# Reading a minibinder's interface through its side chains

The target, a DNA-binding protein from Nonomuraea (possibly just one domain of it): MISWDFSITLNRAPTGEELDALFEAGLDDCSVSGGFTDGKVHVMCDREAETMLDAIASVVAQIKTVPGLWPLGVGEDDGVTLGDAARRHGGRTQASLRQLATGQRGPGGFPAPLIEADNISIYSWAEVSEWLRTRMGDDIPQENPDVVLADALVKVNCRARAAHREEGLRQLFEAIA

The starting design, a 76-residue helical minibinder: MKEIDEEIFRKMAEQLLKKGKSLNEIFRILFRFFKRRGFDLGEFYFYFALFLKENGLDYEFFFFLGFRFFLRKLER

A model of the two together, with the target as the first chain:
């Protein structure tokens, strides 16, 4: 089973009791970050599942068990290992990316890692994917389609919640499915 | 689960700060790095809070998280 990386934006910071409830629901494998000037709170996840959408759904379901907490968005973090980058790419192996990163193959100038220690290097996916598009001609989507779909669904649900139209949204979804 | 080396944590955090990364970006990059190594999440929160404090930044949210995880460890 594959471990999928993604982040969920929360509507607010959980209280101590809400944090405990999240961990009891199974989010002890995720981090919560926040308290920055933008006021946003993020749950960073690595979750094993058959598909990325399954992984996202499982985390969202756990968040929703806590009254007063709900997701505002879904995203992918920019920091990646070369293994993560290969998974996002889908057409290159980790070994291929390492050969490009070390200069063993390709035109040189592969982006430097953001941080490197103990044989672990974290790269910027934005930098790596842009380099691959421009220097190697790779066809790489801007975002993972499961993330795009999950983020769109979460945002539509937020609007329905704010407008008190959740049941109407459910009925519409069932009608077009 | 591996212990986080405070000196390595601090050096990496400061390198990212000097590169102009936001605090949220620094948190995310370091979390990704230490997650690959295996780590204690409470310890991670404490070291991130310490980094913030040493740079004159608001550290209370992450100190609270670290403390909450520490208490959960003692109860188990």
């Amino acid at each position: 089973m594959i471990s999928w990386d993604f982040s969920i934006t929360l509507n607010r910071a959980p209280t101590g009791e809400e944090l405990d409830a999240l961990f009891e629901a199974g989010l002890d494998d995720c981090s919560v970050s926040g308290g920055f000037t933008d006021g946003k709170v993020h749950v960073m996840c690595d979750r094993e599942a058959e598909t990325m959408l399954d992984a996202i759904a499982s985390v969202v379901a756990q968040i929703k068990t806590v009254p007063g907490l709900w997701p505002l968005g879904v995203g992918e973090d920019d920091g990646v290992t070369l293994g993560d980058a290969a998974r996002r790419h889908g057409g290159r192996t980790q070994a291929s990316l390492r050969q490009l990163a070390t200069g063993q193959r390709g035109p040189g100038g592969f982006p430097a890692p953001l941080i490197e220690a103990d044989n672990i290097s974290i790269y910027s996916w934005a930098e790596v994917s842009e380099w691959l598009r421009t220097r190697m001609g790779d066809d790489i989507p801007q975002e993972n389609p499961d993330v795009v779909l999950a983020d769109a669904l979460v945002k539509v649900n937020c609007r329905a919640r704010a407008a008190h139209r959740e049941e109407g949204l459910r009925q519409l979804f069932e009608a077009i499915a | 689960m591996k212990e986080i080396d405070e000196e390595i944590f601090r050096k990496m955090a400061e390198q990212l700060l000097k590169k102009g990364k936001s605090l949220n970006e620094i948190f995310r990059i370091l979390f990704r790095f230490f997650k690959r190594r295996g780590f204690d999440l409470g310890e991670f929160y404490f070291y991130f809070a310490l980094f913030l404090k040493e740079n004159g930044l608001d550290y209370e949210f992450f100190f609270f998280l670290g403390f909450r995880f520490f208490l959960r460890k003692l109860e188990r």

The site spans several surfaces of the target: a hydrophobic patch around Leu114, Ile115, Ile120 and Ile122, strands bearing Ser31, Ser33 and Met44, a loop carrying Phe36, and a helix presenting Leu19, Asp20 and Phe23. Nearby lie the acidic Asp5, Asp46 and Asp77.

Every structure and outcome here is computed, with no assay behind it. Each variant is built on and compared with the best design so far, which we call the template.

## Arg32→Val and Arg68→Met

Are Arg32→Val and Arg68→Met together neutral for binding? No, they are predicted to be detrimental. In binder helix 2, Arg32 forms salt bridges with the target's Asp5 and Asp77, which valine can only touch. In helix 4, Arg68 bonds to the target's Asp20 and Gly16 backbone, whereas methionine rests against Phe23. Lost charge pairing is the likely cost, though we cannot divide it between the swaps.

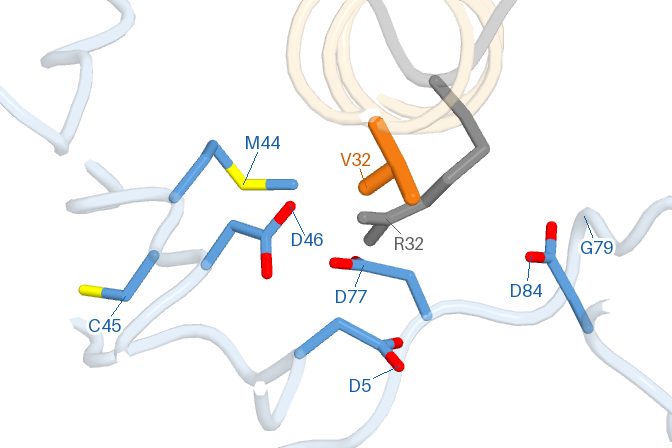
Arg32→Val near the target's Asp5, Asp46 and Asp77, with the old side chain gray, the new one orange and target residues blue. Here and below, any dashes link polar atoms that lie close in one sampled model; the text follows the consensus of the predictions, so the two can differ.

## Glu6→Arg and Glu60→Arg

Would Glu6→Arg with Glu60→Arg strengthen the grip? Yes, the modelled binding is stronger. Neither position, in helix 1 and a loop respectively, makes steady contact with the target before or after, though binder Leu65 now reaches the target's Val32. Trading acids for bases may suit this acidic target at a distance. Both swaps enter the template.

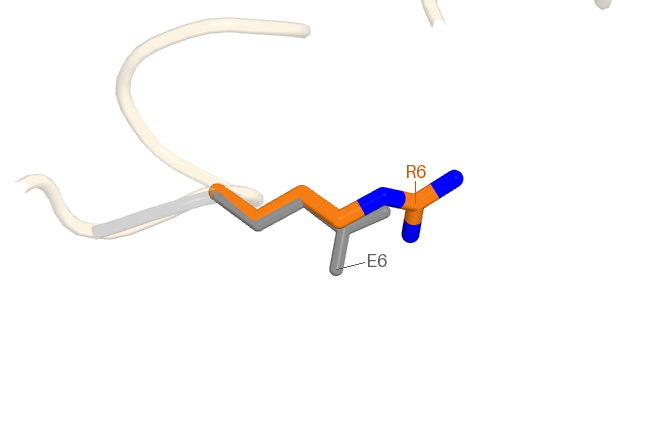
Glu6→Arg, with no target residue close enough to draw.

## Lys21→Phe

Is the Lys21→Phe variant a tighter or a looser binder? Far looser, by prediction. This loop lysine only grazes the target's Leu114, while phenylalanine settles against it. Meanwhile binder Lys19 loses its hydrogen bond to the Leu114 backbone, and binder Ile29 leaves Leu114 and Ile115. The ring may displace its neighbors, so an added hydrophobic contact need not be a gain.

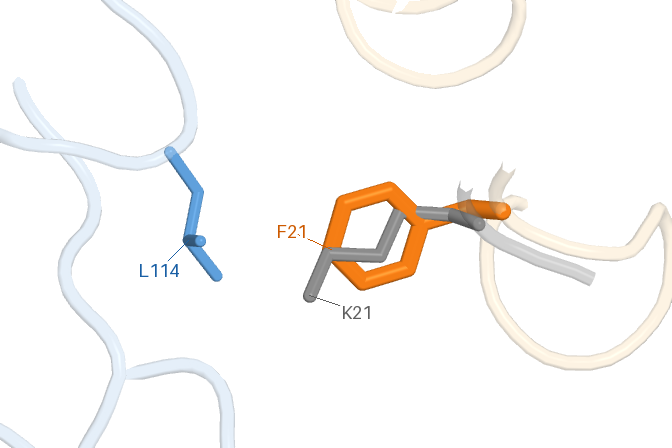
Lys21→Phe beside the target's Leu114.

## Phe39→Tyr

Would Phe39→Tyr make the binder better? Probably not; it looks far worse in the model. Neither ring at this loop position steadily touches the target, yet binder Lys19 and Ile29 lose the same contacts as with Lys21→Phe. The added hydroxyl might disturb the binder's own fold, but the contacts do not explain so large a drop.

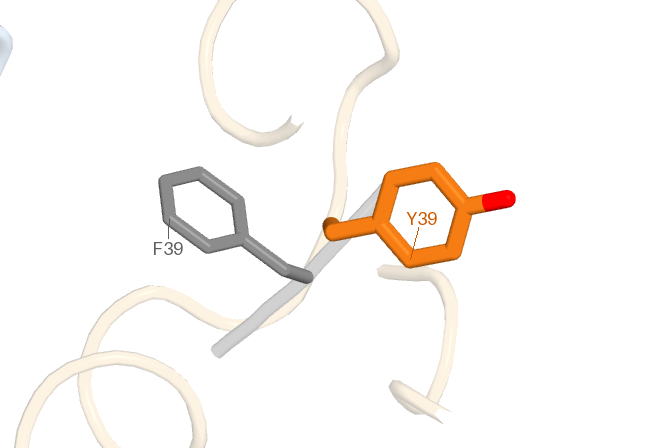
Phe39→Tyr, with no target residue within drawing range.

## Leu16→Ile

Does Leu16→Ile make this a better binder? No, the prediction is a worse one. From helix 1, leucine reaches both Leu114 and Ile115 of the target, while isoleucine keeps only Ile115. The two are equally large, so shape probably matters: isoleucine branches closer to the backbone and covers the patch differently.

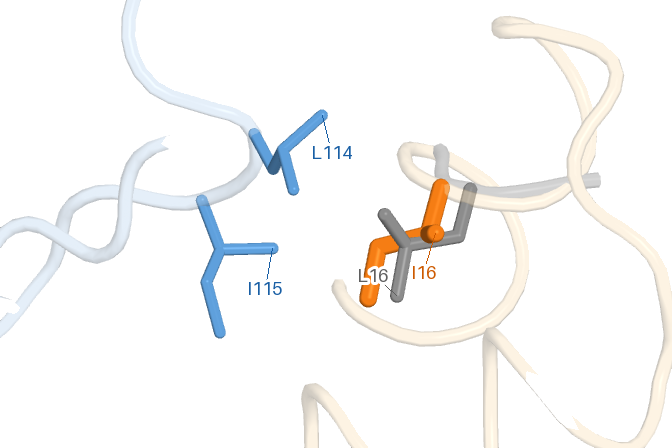
Leu16→Ile against the target's Leu114 and Ile115.

## Lys21→Phe and Phe33→Tyr

What does Lys21→Phe combined with Phe33→Tyr do to binding? It weakens the predicted binding. Phe21 again meets the target's Leu114. In helix 2, Phe33 lies against the target's Ile115, Ala117, Ile120 and Ile122; tyrosine gives up the first two and reaches the polar Thr81. The drop is milder than with Lys21→Phe alone, so tyrosine may compensate partly, although that does not show it would help by itself.

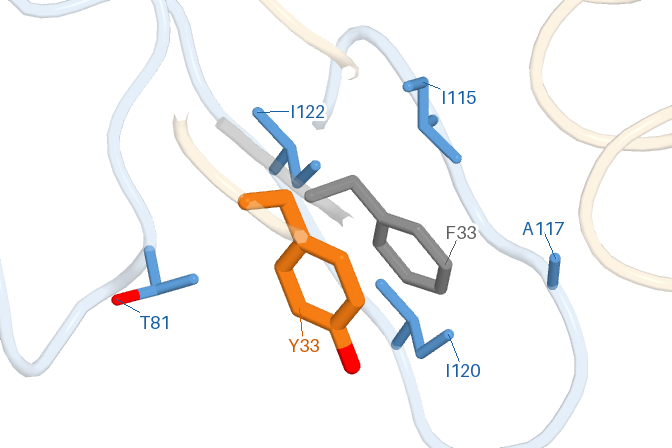
Phe33→Tyr among the target's Thr81, Ile115, Ala117, Ile120 and Ile122.

## Phe33→Leu

Is Phe33→Leu a neutral change? No, it is computed to be detrimental. Leucine holds the target's Ile120 and Ile122 but loses Ile115 and Ala117. Binder Arg36 also leaves Ile120 and sits near the target's like-charged Arg87. This broad patch seems to suit an aromatic ring better than a smaller aliphatic side chain.

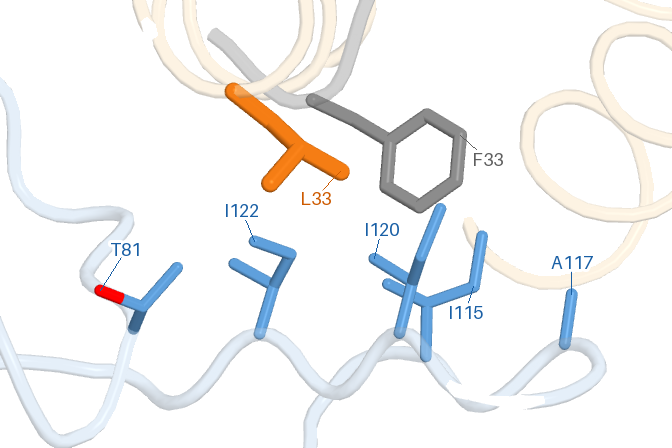
Phe33→Leu facing the target's Ile115, Ala117, Ile120 and Ile122.

## Arg32→Ser and Arg76→Asp

Would Arg32→Ser with Arg76→Asp tighten the hold on the target? No, the expected grip is weaker. In this template, Arg32 pairs with the target's Asp5 and Asp84 and bonds to the Gly79 backbone; serine merely skims Asp77. At the binder's C-terminus, Arg76 brushes the target's Asp28, and aspartate makes no steady contact. Both variants lacking Arg32 fare worse, which suggests it matters, but each carries a second swap.

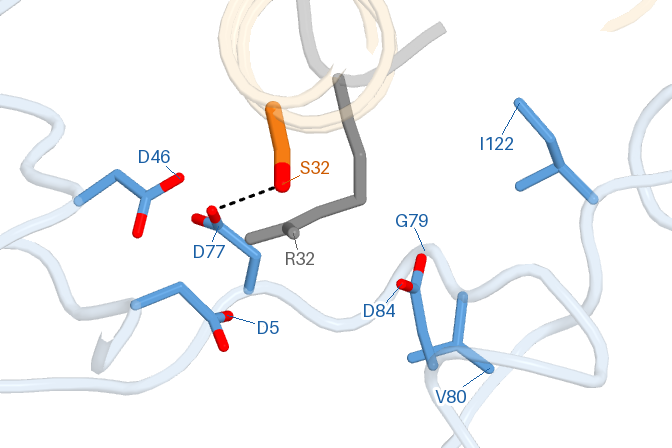
Arg32→Ser near the target's Asp5, Asp77, Gly79 and Asp84.

## Arg68→Lys

Does the Arg68→Lys variant bind more tightly or more loosely? Neither; predicted affinity roughly matches the template. Lysine gives up arginine's contacts with the target's Gly16 and Leu19, including the backbone hydrogen bond, but keeps the salt bridge to Asp20. The charge appears to be the useful part here. The template retains arginine.

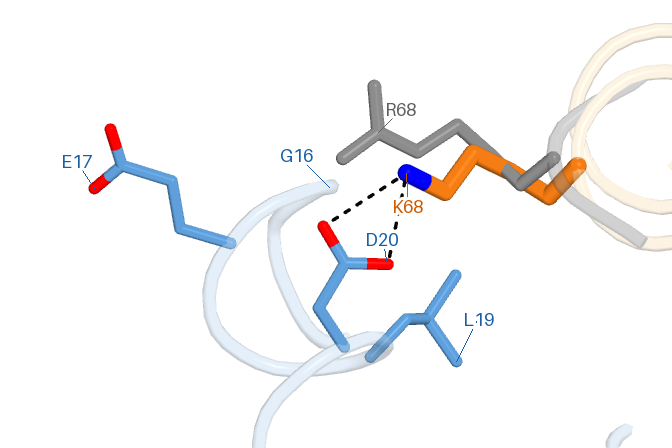
Arg68→Lys beside the target's Gly16, Leu19 and Asp20.

## Arg72→Lys

Would Arg72→Lys improve the binder? Probably not; the model leaves it about unchanged. In helix 4, arginine lies against the target's Phe23, whereas lysine forms a salt bridge with Glu24. One interaction plausibly substitutes for the other, and the template stays as it is.

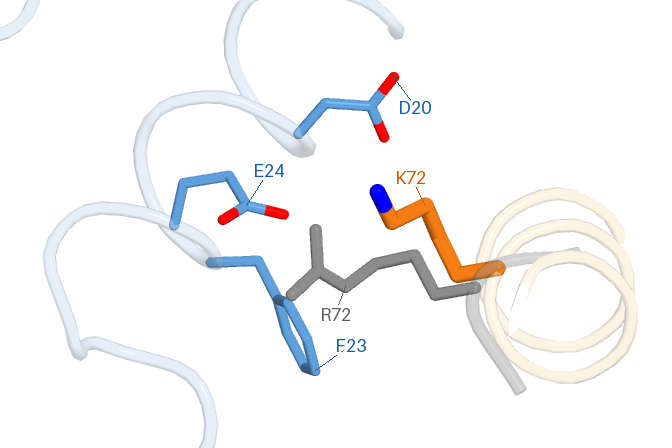
Arg72→Lys near the target's Asp20, Phe23 and Glu24.

## Leu23→Arg and Leu41→Val

Do Leu23→Arg and Leu41→Val make a better binder? No, a worse one is predicted. Leu23, in helix 2, rests on the target's Phe36, which arginine hardly reaches. In helix 3, leucine and valine alike only skirt the target's Asp28, Cys30 and Ser31. Lost hydrophobic cover on Phe36 is the more visible explanation, but valine could also loosen the binder's core.

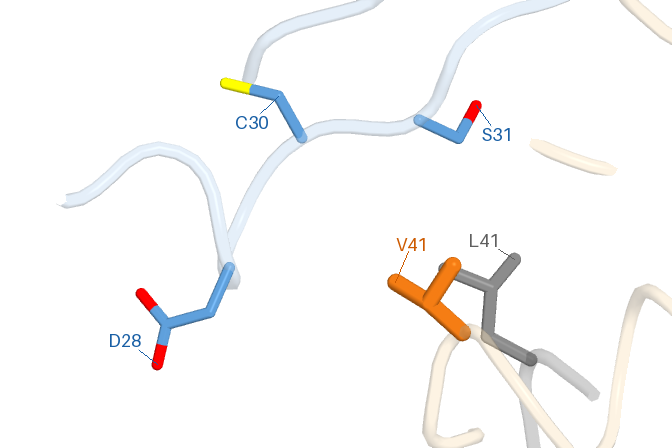
Leu41→Val near the target's Asp28, Cys30 and Ser31.

## Lys35→Tyr

What does Lys35→Tyr do to binding? It weakens it in the model. Both residues, in helix 2, hydrogen-bond to the backbone of the target's Asp29 and touch Asp46, but only lysine forms a salt bridge with Asp46. Binder Arg28 also loses its hydrogen bond to the target's His42 and its packing with Asp77. A neutral ring seems a poor substitute for a charge among these acids.

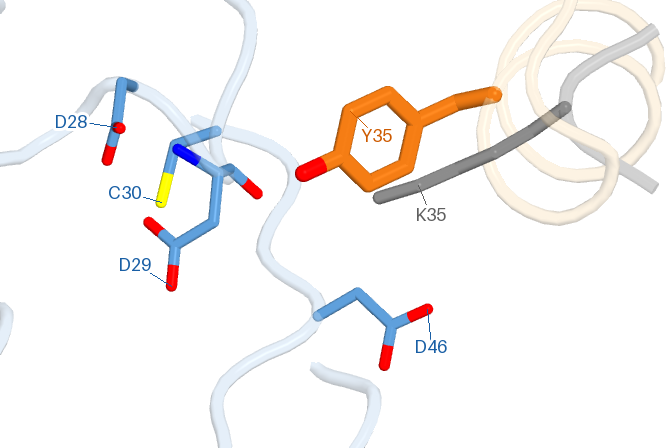
Lys35→Tyr beside the target's Asp29 and Asp46.

## Phe27→Ala

Is Phe27→Ala neutral as far as binding goes? No, it is predicted to be highly detrimental. From helix 2, the ring spreads across the target's Ser31, Ser33 and Met44, while alanine reaches only Met44. Removing so much side chain probably leaves a gap over the strands in the middle of the interface.

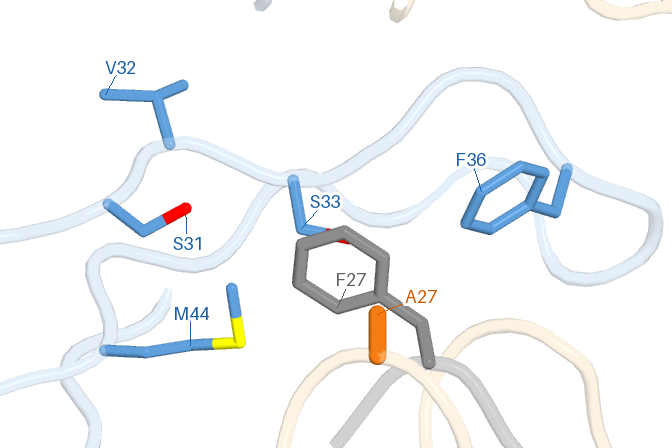
Phe27→Ala over the target's Ser31, Ser33 and Met44.

## Leu23→Tyr and Ile29→Thr

Would Leu23→Tyr with Ile29→Thr strengthen the grip? No, computed binding stays about where it was. Tyrosine preserves the contact with the target's Phe36, as arginine largely failed to do. Threonine, also in helix 2, keeps isoleucine's contacts with the target's Ile115 and Ile122 but loses Leu114. Both may be tolerated, or their effects may cancel; neither is carried forward.

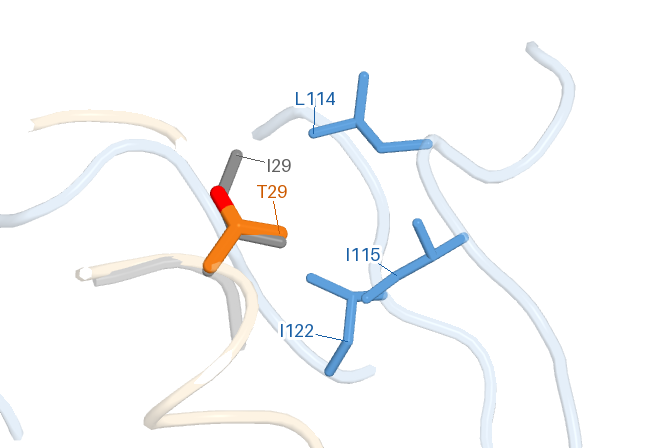
Ile29→Thr near the target's Leu114, Ile115 and Ile122.

## Phe62→Asp

Relative to the template, is the Phe62→Asp variant tighter or looser? Tighter, according to the prediction. In helix 4, phenylalanine covers the target's Ser33, Gly34 and Phe36. Aspartate touches only Gly35, and the binder shifts its pose. Shedding the bulky ring may let it settle better, since the aspartate's own contact hardly explains the gain.

Binder Lys19 and Ile29 lose their links to the target's Leu114 backbone and side chain here too, so those losses alone cannot account for the earlier drops. This swap joins the template.

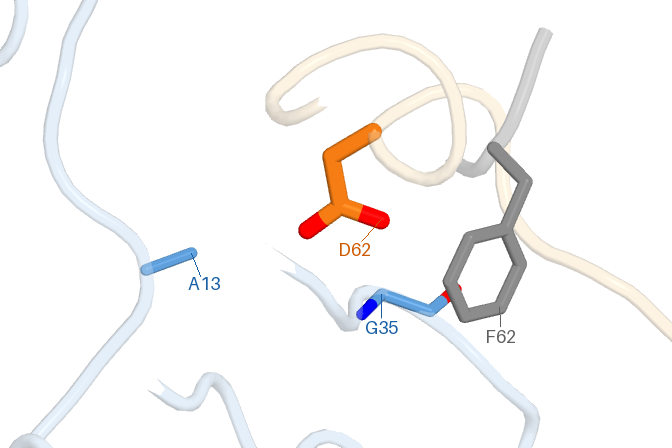
Phe62→Asp near the target's Ala13 and Gly35, with the old binder laid onto the new pose.

## What this target wants

The best design carries Glu6→Arg, Glu60→Arg and Phe62→Asp, and its predicted binding is far better than the starting design's: MKEIDREIFRKMAEQLLKKGKSLNEIFRILFRFFKRRGFDLGEFYFYFALFLKENGLDYRFDFFLGFRFFLRKLER

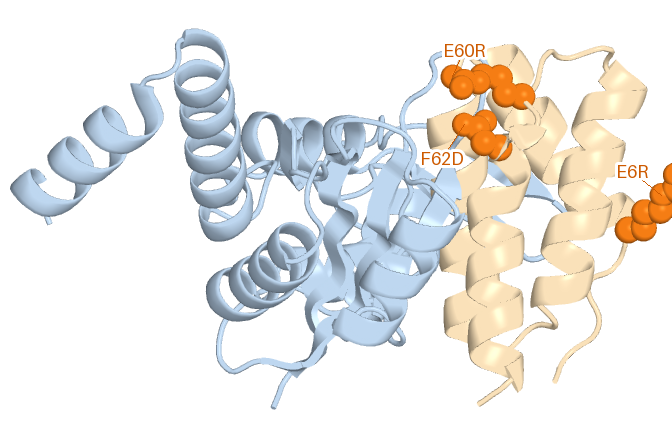
The final complex, with the target pale blue, the binder pale orange and side chains that differ from the start as orange spheres.

In this confidently modelled interface, binder Arg60 bonds backbone to backbone with the target's Gly35. Binder Phe69 spreads over the target's Leu22, Phe23 and Leu27, and binder Arg32 pairs with Asp5, Asp46 and Asp77.

The predictions favor a hydrophobic center on the binder: Phe27 over the target's Met44 strand, an aromatic ring at 33 against Ile120 and Ile122, and Leu16 against Leu114 and Ile115. At binder position 23, leucine or perhaps tyrosine suits the target's Phe36.

Around that center they favor positive charge: probably arginine at 32, arginine or lysine at 68 and 72, and the arginine pair at 6 and 60. Lysine beats tyrosine at 35, although its salt bridge is absent from the final pose. At 62, a small aspartate is preferred to phenylalanine.

They disfavor shrinking Phe27 or Phe33, replacing Leu16 with isoleucine, and stripping positive charges that face the target's acids. They also warn against phenylalanine at 21 and tyrosine at 39, binder loop positions where a swap can be costly even though the original residue has little or no contact with the target.